# Side-chain swaps in an antibody against a lipoyl-binding domain protein

The target is a lipoyl-binding domain-containing protein from Lactobacillaceae: MENENKYFWTKKDGDNVRLGLSKDAQDELGNVTYIDLPKAGSKLVAGDTFASIEAEKAVSDMPSPVSGTVVEVNPALKESPDALNGDWDEAWLLTLSESK

The starting antibody Fv, numbered sequentially along each chain: VH: EVQLVQSGAEVKKPGSSVKVSCKASGYTFTDYTMHWVRQAPGQGLEWIGEIDTDKGKTNYNQKFKDRATLTVDKSTSTAYMELSSLRSEDTAVYYCARFLFFPSRSSDDDIWGQGTLVTVSS VL: DIQMTQSPSSVSASVGDRVTITCKASQGIGGWLAWYQQKPGKSPKLLIYAFHRLQSGVPSRFSDSGSGTDFTLTISSLQPEDFATYFCQQFNVNPWTFGGGTKVEIK

Predicted starting complex, target first:
């Protein structure tokens, strides 16, 4: 199941939810040069800033669209943050278990 | 210093077209999407559409898709909105606006043009 | 399209009053809602954007609450300069849509 707004998409990943940047967000940011993501085990609350992105067109603090606990962070982003500029449906940030 | 300056008011007959300009200054034009919004007298706001000022990609409100055309001229940092087949209900103030896409730590704000009154009357 | 229903259409209040304005989305928009102030003859001014974030330079008497479909703008103590029309706007999905506005008149 896939949901997308102006900024983010979410997809089911087994019992978890995968979070990524929408196509529009990719276009607005341009090439991503740095991203600071929370570690696995961190709790996210919808609306709270969860990440900072430095990119060609913007330096932004990103509000989380969802609440949940981080299960996995995209391992490619540590050394290659420009992986976020690939195909939008592969430009994922992290996987969450939803908060209860 | 950051500003959007729009072309002057227009009086048009039904069936004609209007092209409103919006010149940006004080910031890097191609870094931000330009939006167009209108407001009929005594009414709320309607989003017309947006244009990626770098690549020219447009998204239109379906209500205006067949009549509105958004363009940019990067060399002059100017955005344009053209509306064709004008009717009296198109009488409105037309705004260009630069919105913040993501929340920012900076004190940056949204920027609106001063508005362009387009009056459509026989 | 997401319809934004705003109420009341107008309110008359005295300086110092608490004013609340509601905005209802026809479907969920999470927290992707903004509030604008517009004074006569002027372009709109952003007050609050995504997830209750107060814009820089906006007085702390302005706040909002809500998520999903039901949102409220609050002016905790109305000031003479707050005479204006207020609009909500969703920017969750295209097309962006606005509420019909609430005119706040000061007695």
């Amino acid at each position: 199941m896939e949901n997308e707004n102006k900024y983010f998409w979410t997809k089911k990943d087994g019992d978890n939810v995968r979070l990524g940047l929408s196509k529009d967000a990719q276009d607005e940011l341009g090439n991503v040069t740095y991203i600071d993501l929370p570690k696995a085990g961190s709790k996210l609350v919808a609306g709270d800033t969860f990440a900072s992105i430095e990119a060609e067109k913007a330096v932004s603090d990103m509000p989380s669209p969802v609440s949940g606990t981080v299960v996995e962070v995209n391992p490619a982003l540590k050394e290659s943050p420009d992986a976020l500029n690939g195909d939008w449906d592969e430009a994922w940030l992290l996987t969450l278990s939803e908060s209860k | 210093e950051v500003q959007l300056v729009q072309s002057g008011a227009e009086v048009k007959k039904p069936g004609s077209s209007v092209k409103v300009s919006c010149k940006a200054s004080g910031y890097t034009f191609t870094d931000y999407t330009m939006h167009w919004v209108r407001q009929a007298p005594g009414q709320g706001l309607e989003w017309i559409g947006e244009i990626d000022t770098d690549k020219g990609k447009t998204n239109y409100n379906q209500k205006f898709k067949d009549r509105a055309t958004l363009t940019v001229d990067k060399s002059t940092s100017t955005a344009y909105m053209e509306l064709s087949s004008l009717r009296s209900e198109d009488t409105a103030v037309y705004y260009c606006a630069r919105f913040l896409f993501f929340p920012s730590r900076s004190s940056d704000d949204d920027i609106w043009g001063q508005g362009t009154l387009v009056t459509v009357s026989s | 399209d997401i319809q934004m229903t705003q109420s009341p259409s107008s309110v008359s209040a005295s300086v110092g009053d608490r004013v609340t304005i509601t905005c209802k989305a026809s479907q969920g928009i999470g927290g992707w809602l903004a509030w604008y102030q517009q004074k006569p003859g002027k372009s709109p001014k952003l007050l609050i954007y995504a997830f209750h974030r107060l814009q820089s330079g906006v007085p702390s008497r302005f706040s909002d609450s809500g998520s999903g479909t039901d949102f409220t703008l609050t002016i905790s103590s109305l000031q003479p300069e707050d005479f204006a029309t207020y609009f909500c706007q969703q920017f969750n999905v295209n097309p962006w849509t606005f509420g019909g506005g609430t005119k706040v008149e000061i007695k």

All structures and binding effects described here are computed, not measured.

## The heavy-chain loops and the light-chain aromatic patch

The first mutant combines heavy-chain E50R and P103R. Glu50 forms a salt bridge with target Lys6 near target Asp24, and Pro103 rests on target Pro63. Predicted binding is far weaker, and no reliable pose emerges. Arg50 may repel Lys6, or Arg103 may fit poorly against the target's proline. The start remains the working design, the best so far.

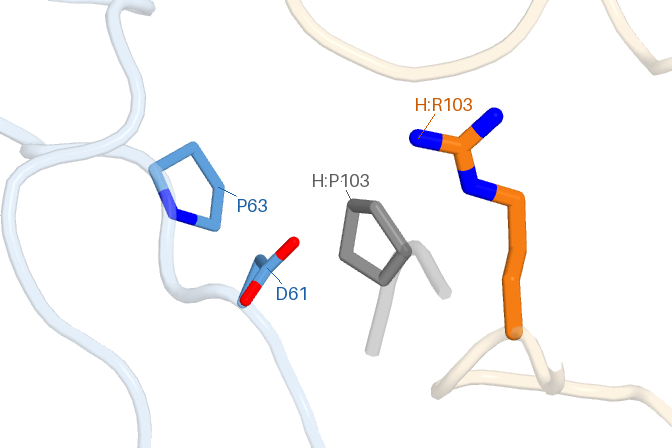
Heavy-chain P103R overlaid on the earlier pose near target Asp61 and Pro63, with the old side chain gray, the new one orange and target residues blue. These views use one predicted model apiece and draw its polar contacts as dashes; the discussion ignores those that don't recur across predictions.

Next come light-chain F51Q and V93H. Phe51 covers target Ala46, Gly47 and Pro63, while Val93 touches target Asn5. The pair is computed to be strongly unfavorable and is dropped. The binding geometry is uncertain, but polar glutamine is plausibly a poor substitute for a ring lying on small, nonpolar residues.

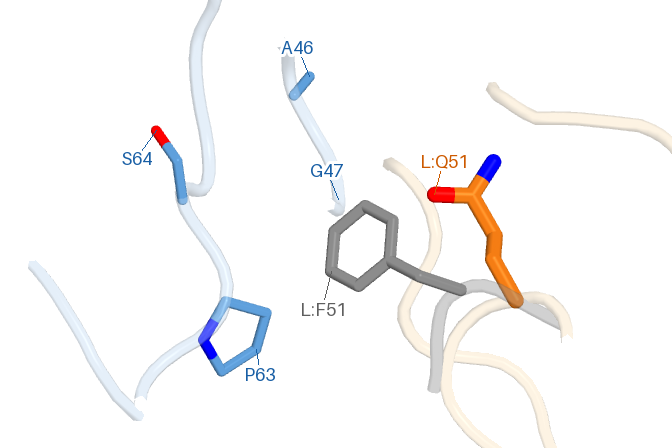
Light-chain F51Q overlaid on the earlier pose, with target Ala46, Gly47, Pro63 and Ser64.

Light-chain W32M and F51D replace that same phenylalanine and a tryptophan that meets target Tyr7, Phe8 and Pro63. Predicted binding is much weaker, with no dependable pose. Both light-chain rings beside target Pro63 are gone, and burying an aspartate there would probably be costly.

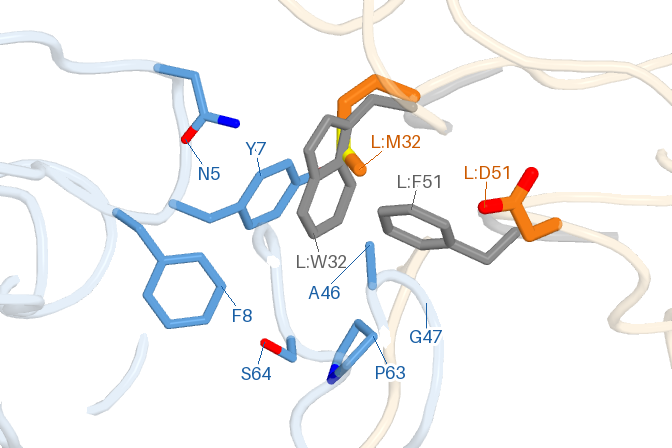
Light-chain W32M and F51D overlaid on the earlier pose, around target Tyr7, Phe8, Gly47 and Pro63.

Another mutant pairs light-chain W32F with N92Y. Asn92 hydrogen-bonds to target Asn5 and, backbone to backbone, to target Lys6. Predicted binding is about the same, so the working design stands. Phe32 keeps target Phe8 and Pro63 and trades Tyr7 for Asn5, Ser64 and Pro65. Tyr92 bonds to the same partners through its backbone, which may explain the tolerance.

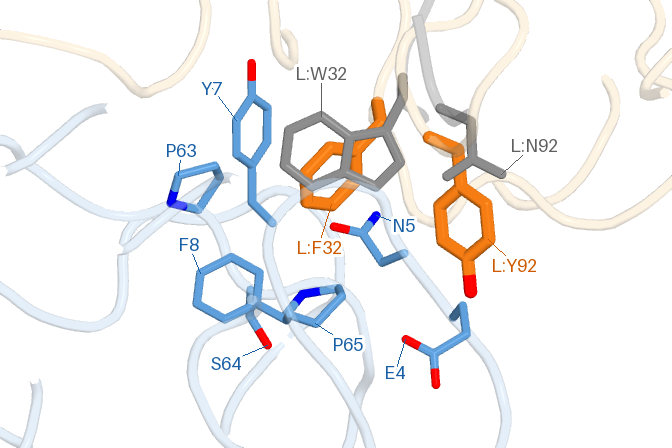
Light-chain W32F and N92Y near target Asn5, Tyr7, Phe8 and Pro63.

Light-chain W32Y comes with R53P, at an arginine that hydrogen-bonds to target Thr49 and the backbone of target Gly47. The result is computed to be highly unfavorable, and the complex cannot be placed with confidence. Proline cannot donate those bonds and may distort the loop, though the hydroxyl of Tyr32 could also contribute.

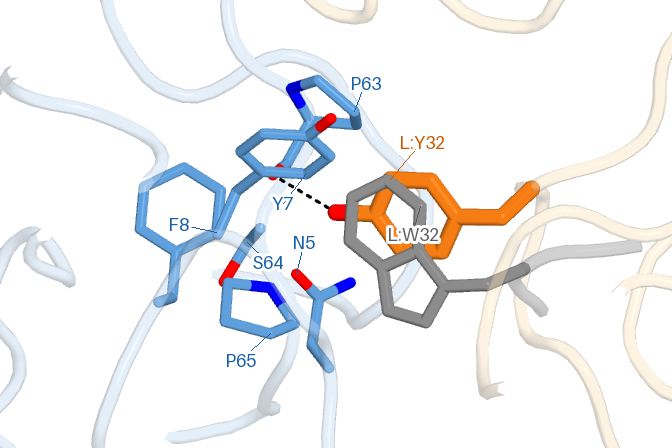
Light-chain W32Y beside target Asn5, Tyr7, Phe8 and Pro63.

Light-chain R53K changes the same arginine, alongside heavy-chain D54G, at a residue with no steady target contact. Predicted binding is weaker. Lys53 only grazes target Gly47 and Thr49, Gly54 gains no lasting contact, and some packing on target Asn5 and Lys6 disappears. Arginine's branched tip likely offers hydrogen-bond geometry that lysine cannot match, although glycine may also loosen its own loop.

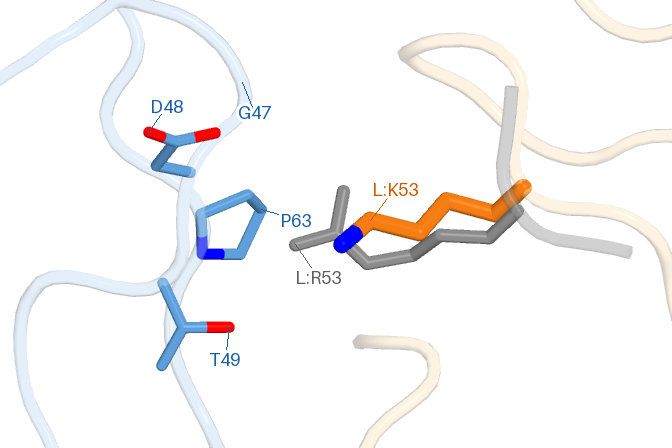
Light-chain R53K with target Gly47, Asp48, Thr49 and Pro63.

Light-chain W32M and W96M exchange the tryptophan by target Phe8 and the one lying against target Lys6. This is computed to be very unfavorable, leaving no trustworthy pose. Methionine is hydrophobic, but its flexible chain probably cannot replace a broad, flat ring at one or both sites.

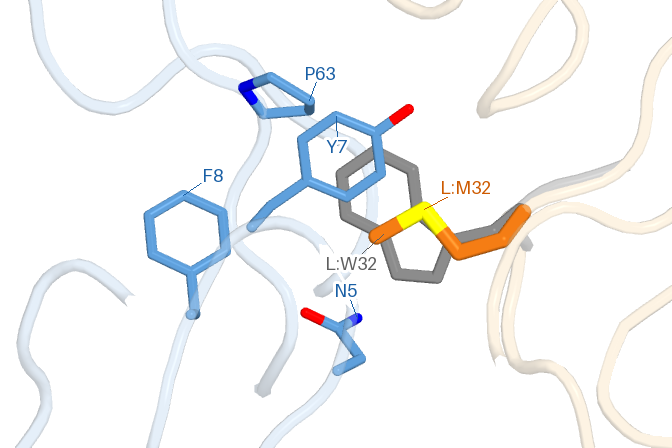
Light-chain W32M overlaid on the earlier pose, with target Asn5, Tyr7, Phe8 and Pro63.

## CDR-H3 and CDR-H2 around the target helix

Heavy-chain F102Y is paired with light-chain V93L. Phe102 sits among target Tyr7, Ala25, Leu29 and Ser60, and Val93 lies against target Asn5. Predicted binding is far weaker, so the working design is still the start. No pose is reliable enough to show why, but an added hydroxyl could be hard to accommodate in this largely nonpolar site.

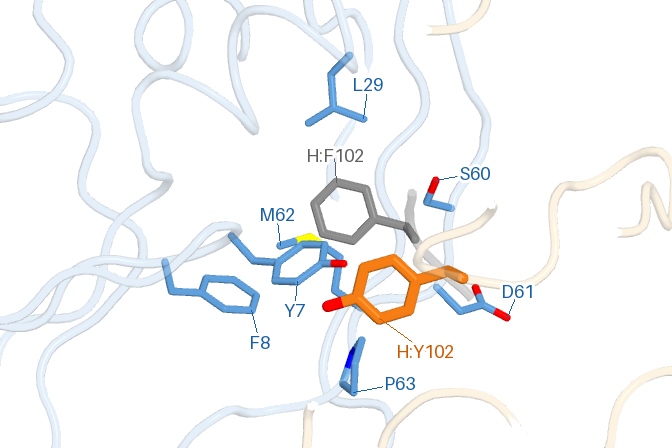
Heavy-chain F102Y overlaid on the earlier pose, near target Tyr7, Leu29, Ser60 and Met62.

Heavy-chain P103F and light-chain F91Q alter the proline on target Pro63 and a ring on target Tyr7. The pair is computed to be favorable and becomes the working design. Phe103 reaches target Tyr7, Phe8, Ala25, Leu29 and Met62, whereas Gln91 only brushes target Lys6. The loop appears to shift, as heavy-chain Phe101 loses some packing and Arg105 reaches target Lys57 and Ala58. Covering more hydrophobic surface is a likely benefit, though neither swap is tested alone.

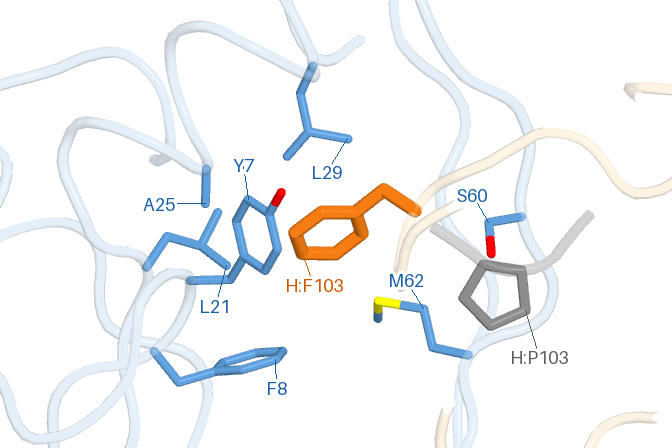
Heavy-chain P103F, with the old binder overlaid on the new pose, among target Tyr7, Phe8, Ala25, Leu29 and Met62.

The next swaps are heavy-chain K57R and F102L. Heavy-chain Lys57 forms salt bridges with target Asp24 and Asp27, and Phe102 now touches target Tyr7, Phe8, Met62 and Pro63. Predicted binding is stronger, and both are carried forward. Arg57 pairs with Asp27, while Leu102 keeps most of the packing and adds a backbone hydrogen bond to target Ser60. Heavy-chain Asp52 and Asp54 also engage the target's own Lys57, so the gain may come from the loops settling together.

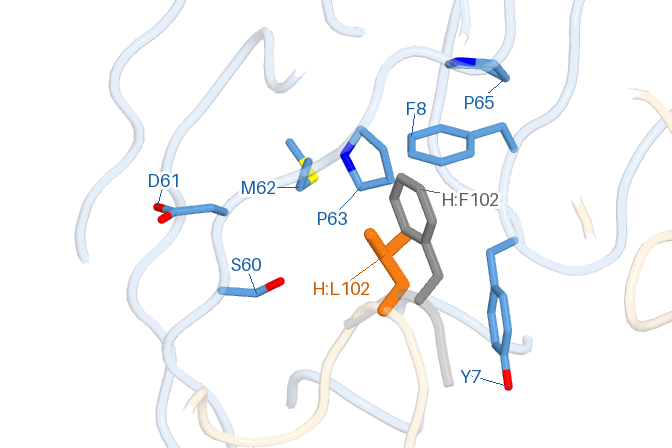
Heavy-chain F102L with target Tyr7, Phe8, Ser60, Met62 and Pro63.

Heavy-chain D52F and S104D follow. Asp52 forms a salt bridge with target Lys57 but presses against the like-charged target Asp27, and Ser104 skims target Val59 and Ser60. This mutant is computed to be favorable and takes over as the working design. Phe52 lies along the target helix at Asp24, Asp27 and Glu28, Asp104 touches target Ala58, and heavy-chain Lys55 pairs with Asp27. Replacing repulsion with packing plausibly helps, although the share due to Asp104 is unknown.

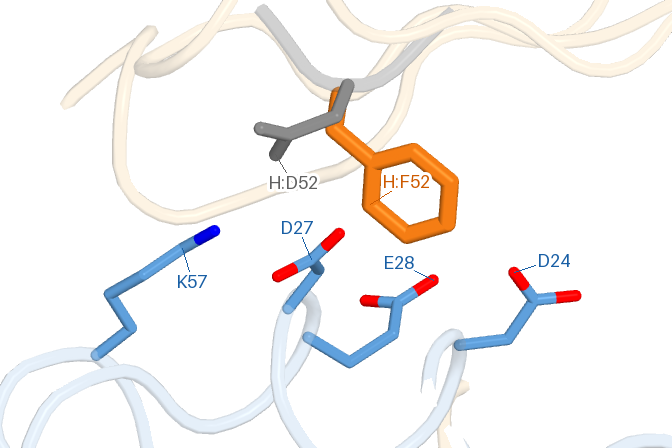
Heavy-chain D52F beside target Asp24, Asp27, Glu28 and Lys57.

## The target strand and the surroundings of target Lys6

Heavy-chain R105K comes with light-chain W96L. Arg105 hydrogen-bonds to target Ser52, pairs backbones with target Val59 and forms a salt bridge with target Asp61, while Trp96 rests on target Lys6. Predicted binding is essentially unchanged, and neither swap is kept. Lys105 loses Ser52 but preserves the backbone bond and salt bridge, and Leu96 still meets Lys6. Each seems to do most of its predecessor's job.

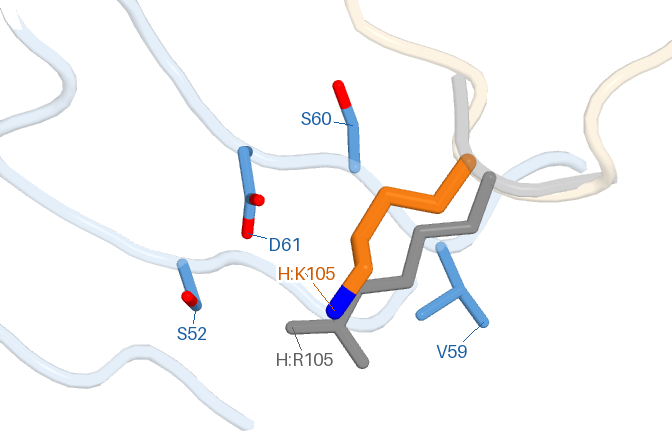
Heavy-chain R105K with target Ser52, Val59, Ser60 and Asp61.

In heavy-chain D31K and E50D, the outgoing Asp31 touches target Lys57, and Glu50 bridges to target Lys6 near target Asp24 and Glu28. The combination is computed to be unfavorable. Lys31 bonds to the backbone of target Lys57 and Asp50 keeps the salt bridge, but light-chain Asn92 and Asn94 lose their hydrogen bonds to Lys6. The shorter acid may draw that lysine away from its other partners.

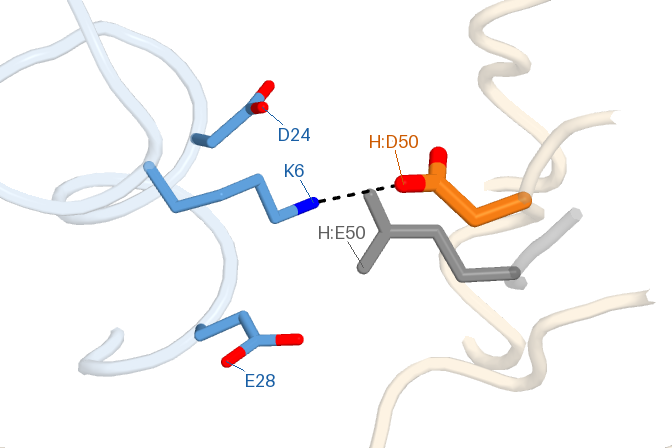
Heavy-chain E50D with target Lys6, Asp24 and Glu28.

Heavy-chain F101N is combined with light-chain Q91Y. Phe101 contacts target Tyr7, Glu28, Leu29 and Ala58, whereas Gln91 hardly reaches target Lys6. The computed effect is neutral, and the working design stays. Asn101 keeps Tyr7 and hydrogen-bonds to Glu28, Tyr91 also meets Tyr7, and heavy-chain Phe103 moves toward the target helix. These contacts may offset the lost ring and a looser hold on the target strand.

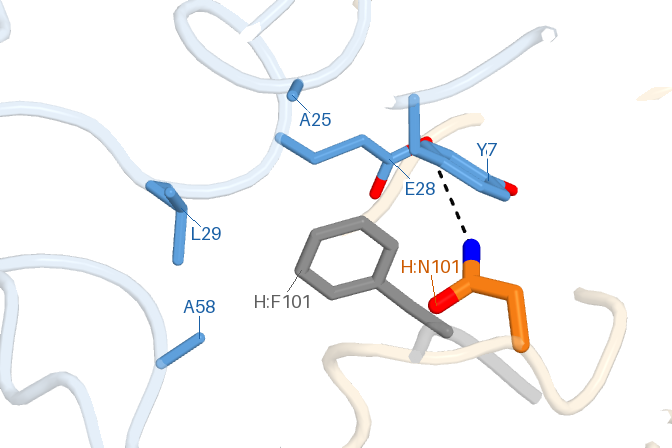
Heavy-chain F101N among target Tyr7, Ala25, Glu28, Leu29 and Ala58.

Heavy-chain L102F accompanies light-chain N94D. Leu102 touches target Tyr7 and Pro63 and bonds through its backbone to target Ser60, while Asn94 hydrogen-bonds to target Lys6. Predicted binding holds about level, and the pair is not adopted. Phe102 keeps the packing without the Ser60 bond. Asp94 forms a salt bridge with Lys6 but approaches target Asp24, so gains and losses may cancel.

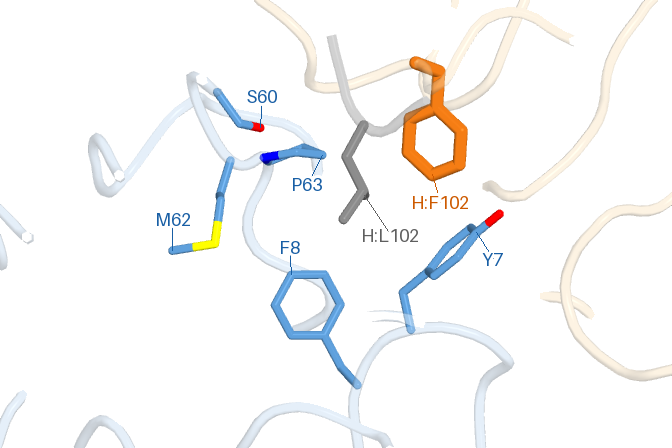
Heavy-chain L102F near target Tyr7, Phe8, Ser60 and Pro63.

## The flanks of the interface

Heavy-chain N59R and light-chain F51H replace an asparagine bonded to target Asp24 and the ring over target Ala46, Gly47 and Pro63. Predicted binding is much weaker. Arg59 makes only glancing contact with target Glu4, Lys23 and Asp24, His51 retains just Gly47, and heavy-chain Lys55 loses its salt bridge. A need for nonpolar coverage at light-chain 51 would fit all the replacements tried there, though each comes with a second swap.

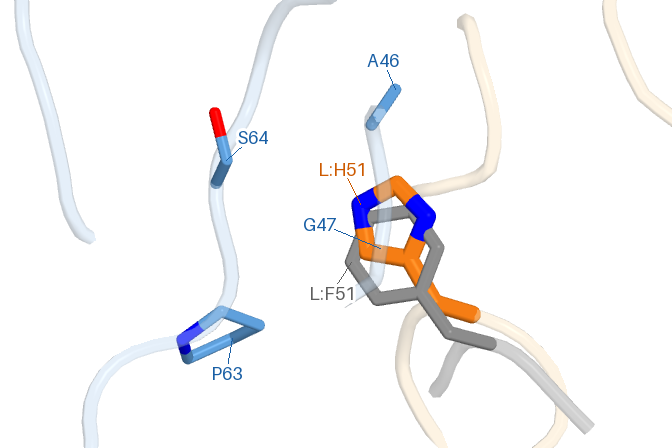
Light-chain F51H with target Ala46, Gly47, Pro63 and Ser64.

Heavy-chain E50D, at the glutamate paired with target Lys6, now joins light-chain V93I, at a valine just within reach of target Glu4 and Asn5. This mutant is computed to be unfavorable. Ile93 merely grazes target Asn3. Asp50 holds the salt bridge, yet light-chain Asn92 and Asn94 again lose their bonds to Lys6. The same loss with different companion swaps suggests that the acid's length matters.

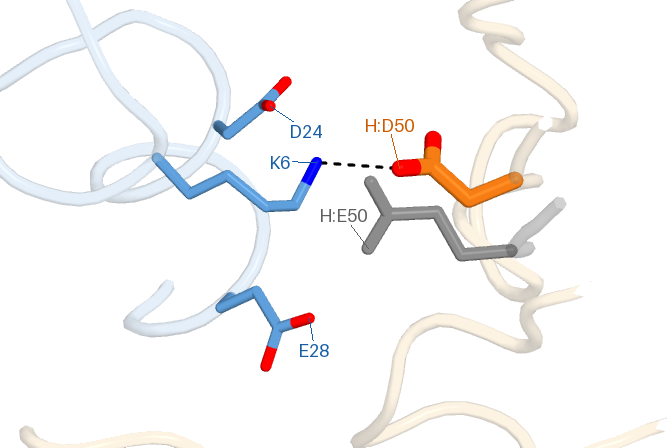
Heavy-chain E50D beside target Lys6, Asp24 and Glu28.

Heavy-chain D104T and R105I change the aspartate on target Ala58 and the arginine that engages target Ser52, Val59 and Asp61. Predicted binding is about equal, leaving the working design in place. Thr104 touches Val59. Ile105 gives up the salt bridge and the Ser52 bond but still lies on Val59 and Asp61 and keeps the backbone pairing. Charge therefore seems dispensable here.

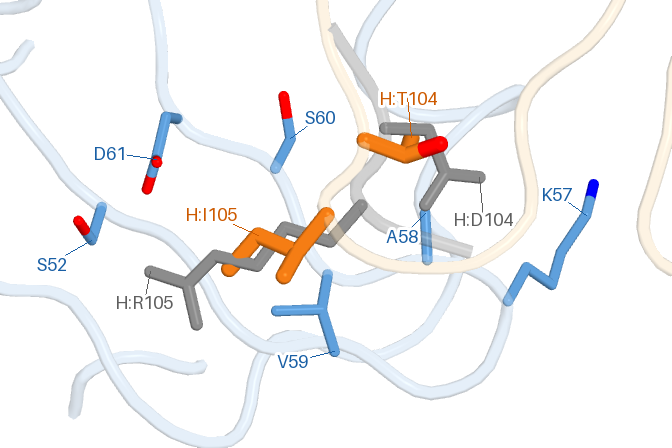
Heavy-chain D104T and R105I near target Ser52, Ala58, Val59 and Asp61.

## The interface as a whole

The best design overall carries heavy-chain D52F, K57R, F102L, P103F and S104D with light-chain F91Q. Its predicted binding is far stronger than that of the start, and its interface is modelled with confidence.

Its sequence: VH: EVQLVQSGAEVKKPGSSVKVSCKASGYTFTDYTMHWVRQAPGQGLEWIGEIFTDKGRTNYNQKFKDRATLTVDKSTSTAYMELSSLRSEDTAVYYCARFLFLFDRSSDDDIWGQGTLVTVSS VL: DIQMTQSPSSVSASVGDRVTITCKASQGIGGWLAWYQQKPGKSPKLLIYAFHRLQSGVPSRFSDSGSGTDFTLTISSLQPEDFATYFCQQQNVNPWTFGGGTKVEIK

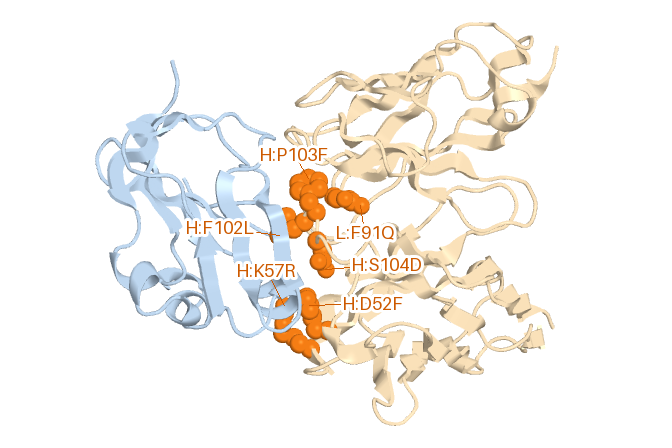
The whole final complex, with the target pale blue, the binder pale orange and side chains that differ from the start as orange spheres.

The predictions favor nonpolar coverage around target Tyr7, Phe8 and Pro63, although paired swaps make each single-position preference an inference. This means aromatic rings at light-chain 32 and 51, leucine or phenylalanine at heavy-chain 102, and phenylalanine at heavy-chain 103. That last ring shifts between models and finishes against target Asp61 and Pro63.

Along the acidic target helix, the predictions favor an uncharged ring at heavy-chain 52, positive side chains at 55 and 57, and asparagine at 59. Target Lys6 is best served by heavy-chain Glu50 together with the backbone of light-chain 92, a polar partner at light-chain 94 and a bulky hydrophobic residue at light-chain 96. Light-chain Arg53 suits the backbone of target Gly47, while heavy-chain 104 and 105 accept varied side chains along the target strand.

The swaps to avoid are those found only in mutants with weaker predicted binding. In the light chain, these include methionine at 32, polar residues at 51, and lysine or proline at 53. In the heavy chain, they include a shorter or oppositely charged residue at 50, tyrosine at 102, and arginine at 59 or 103.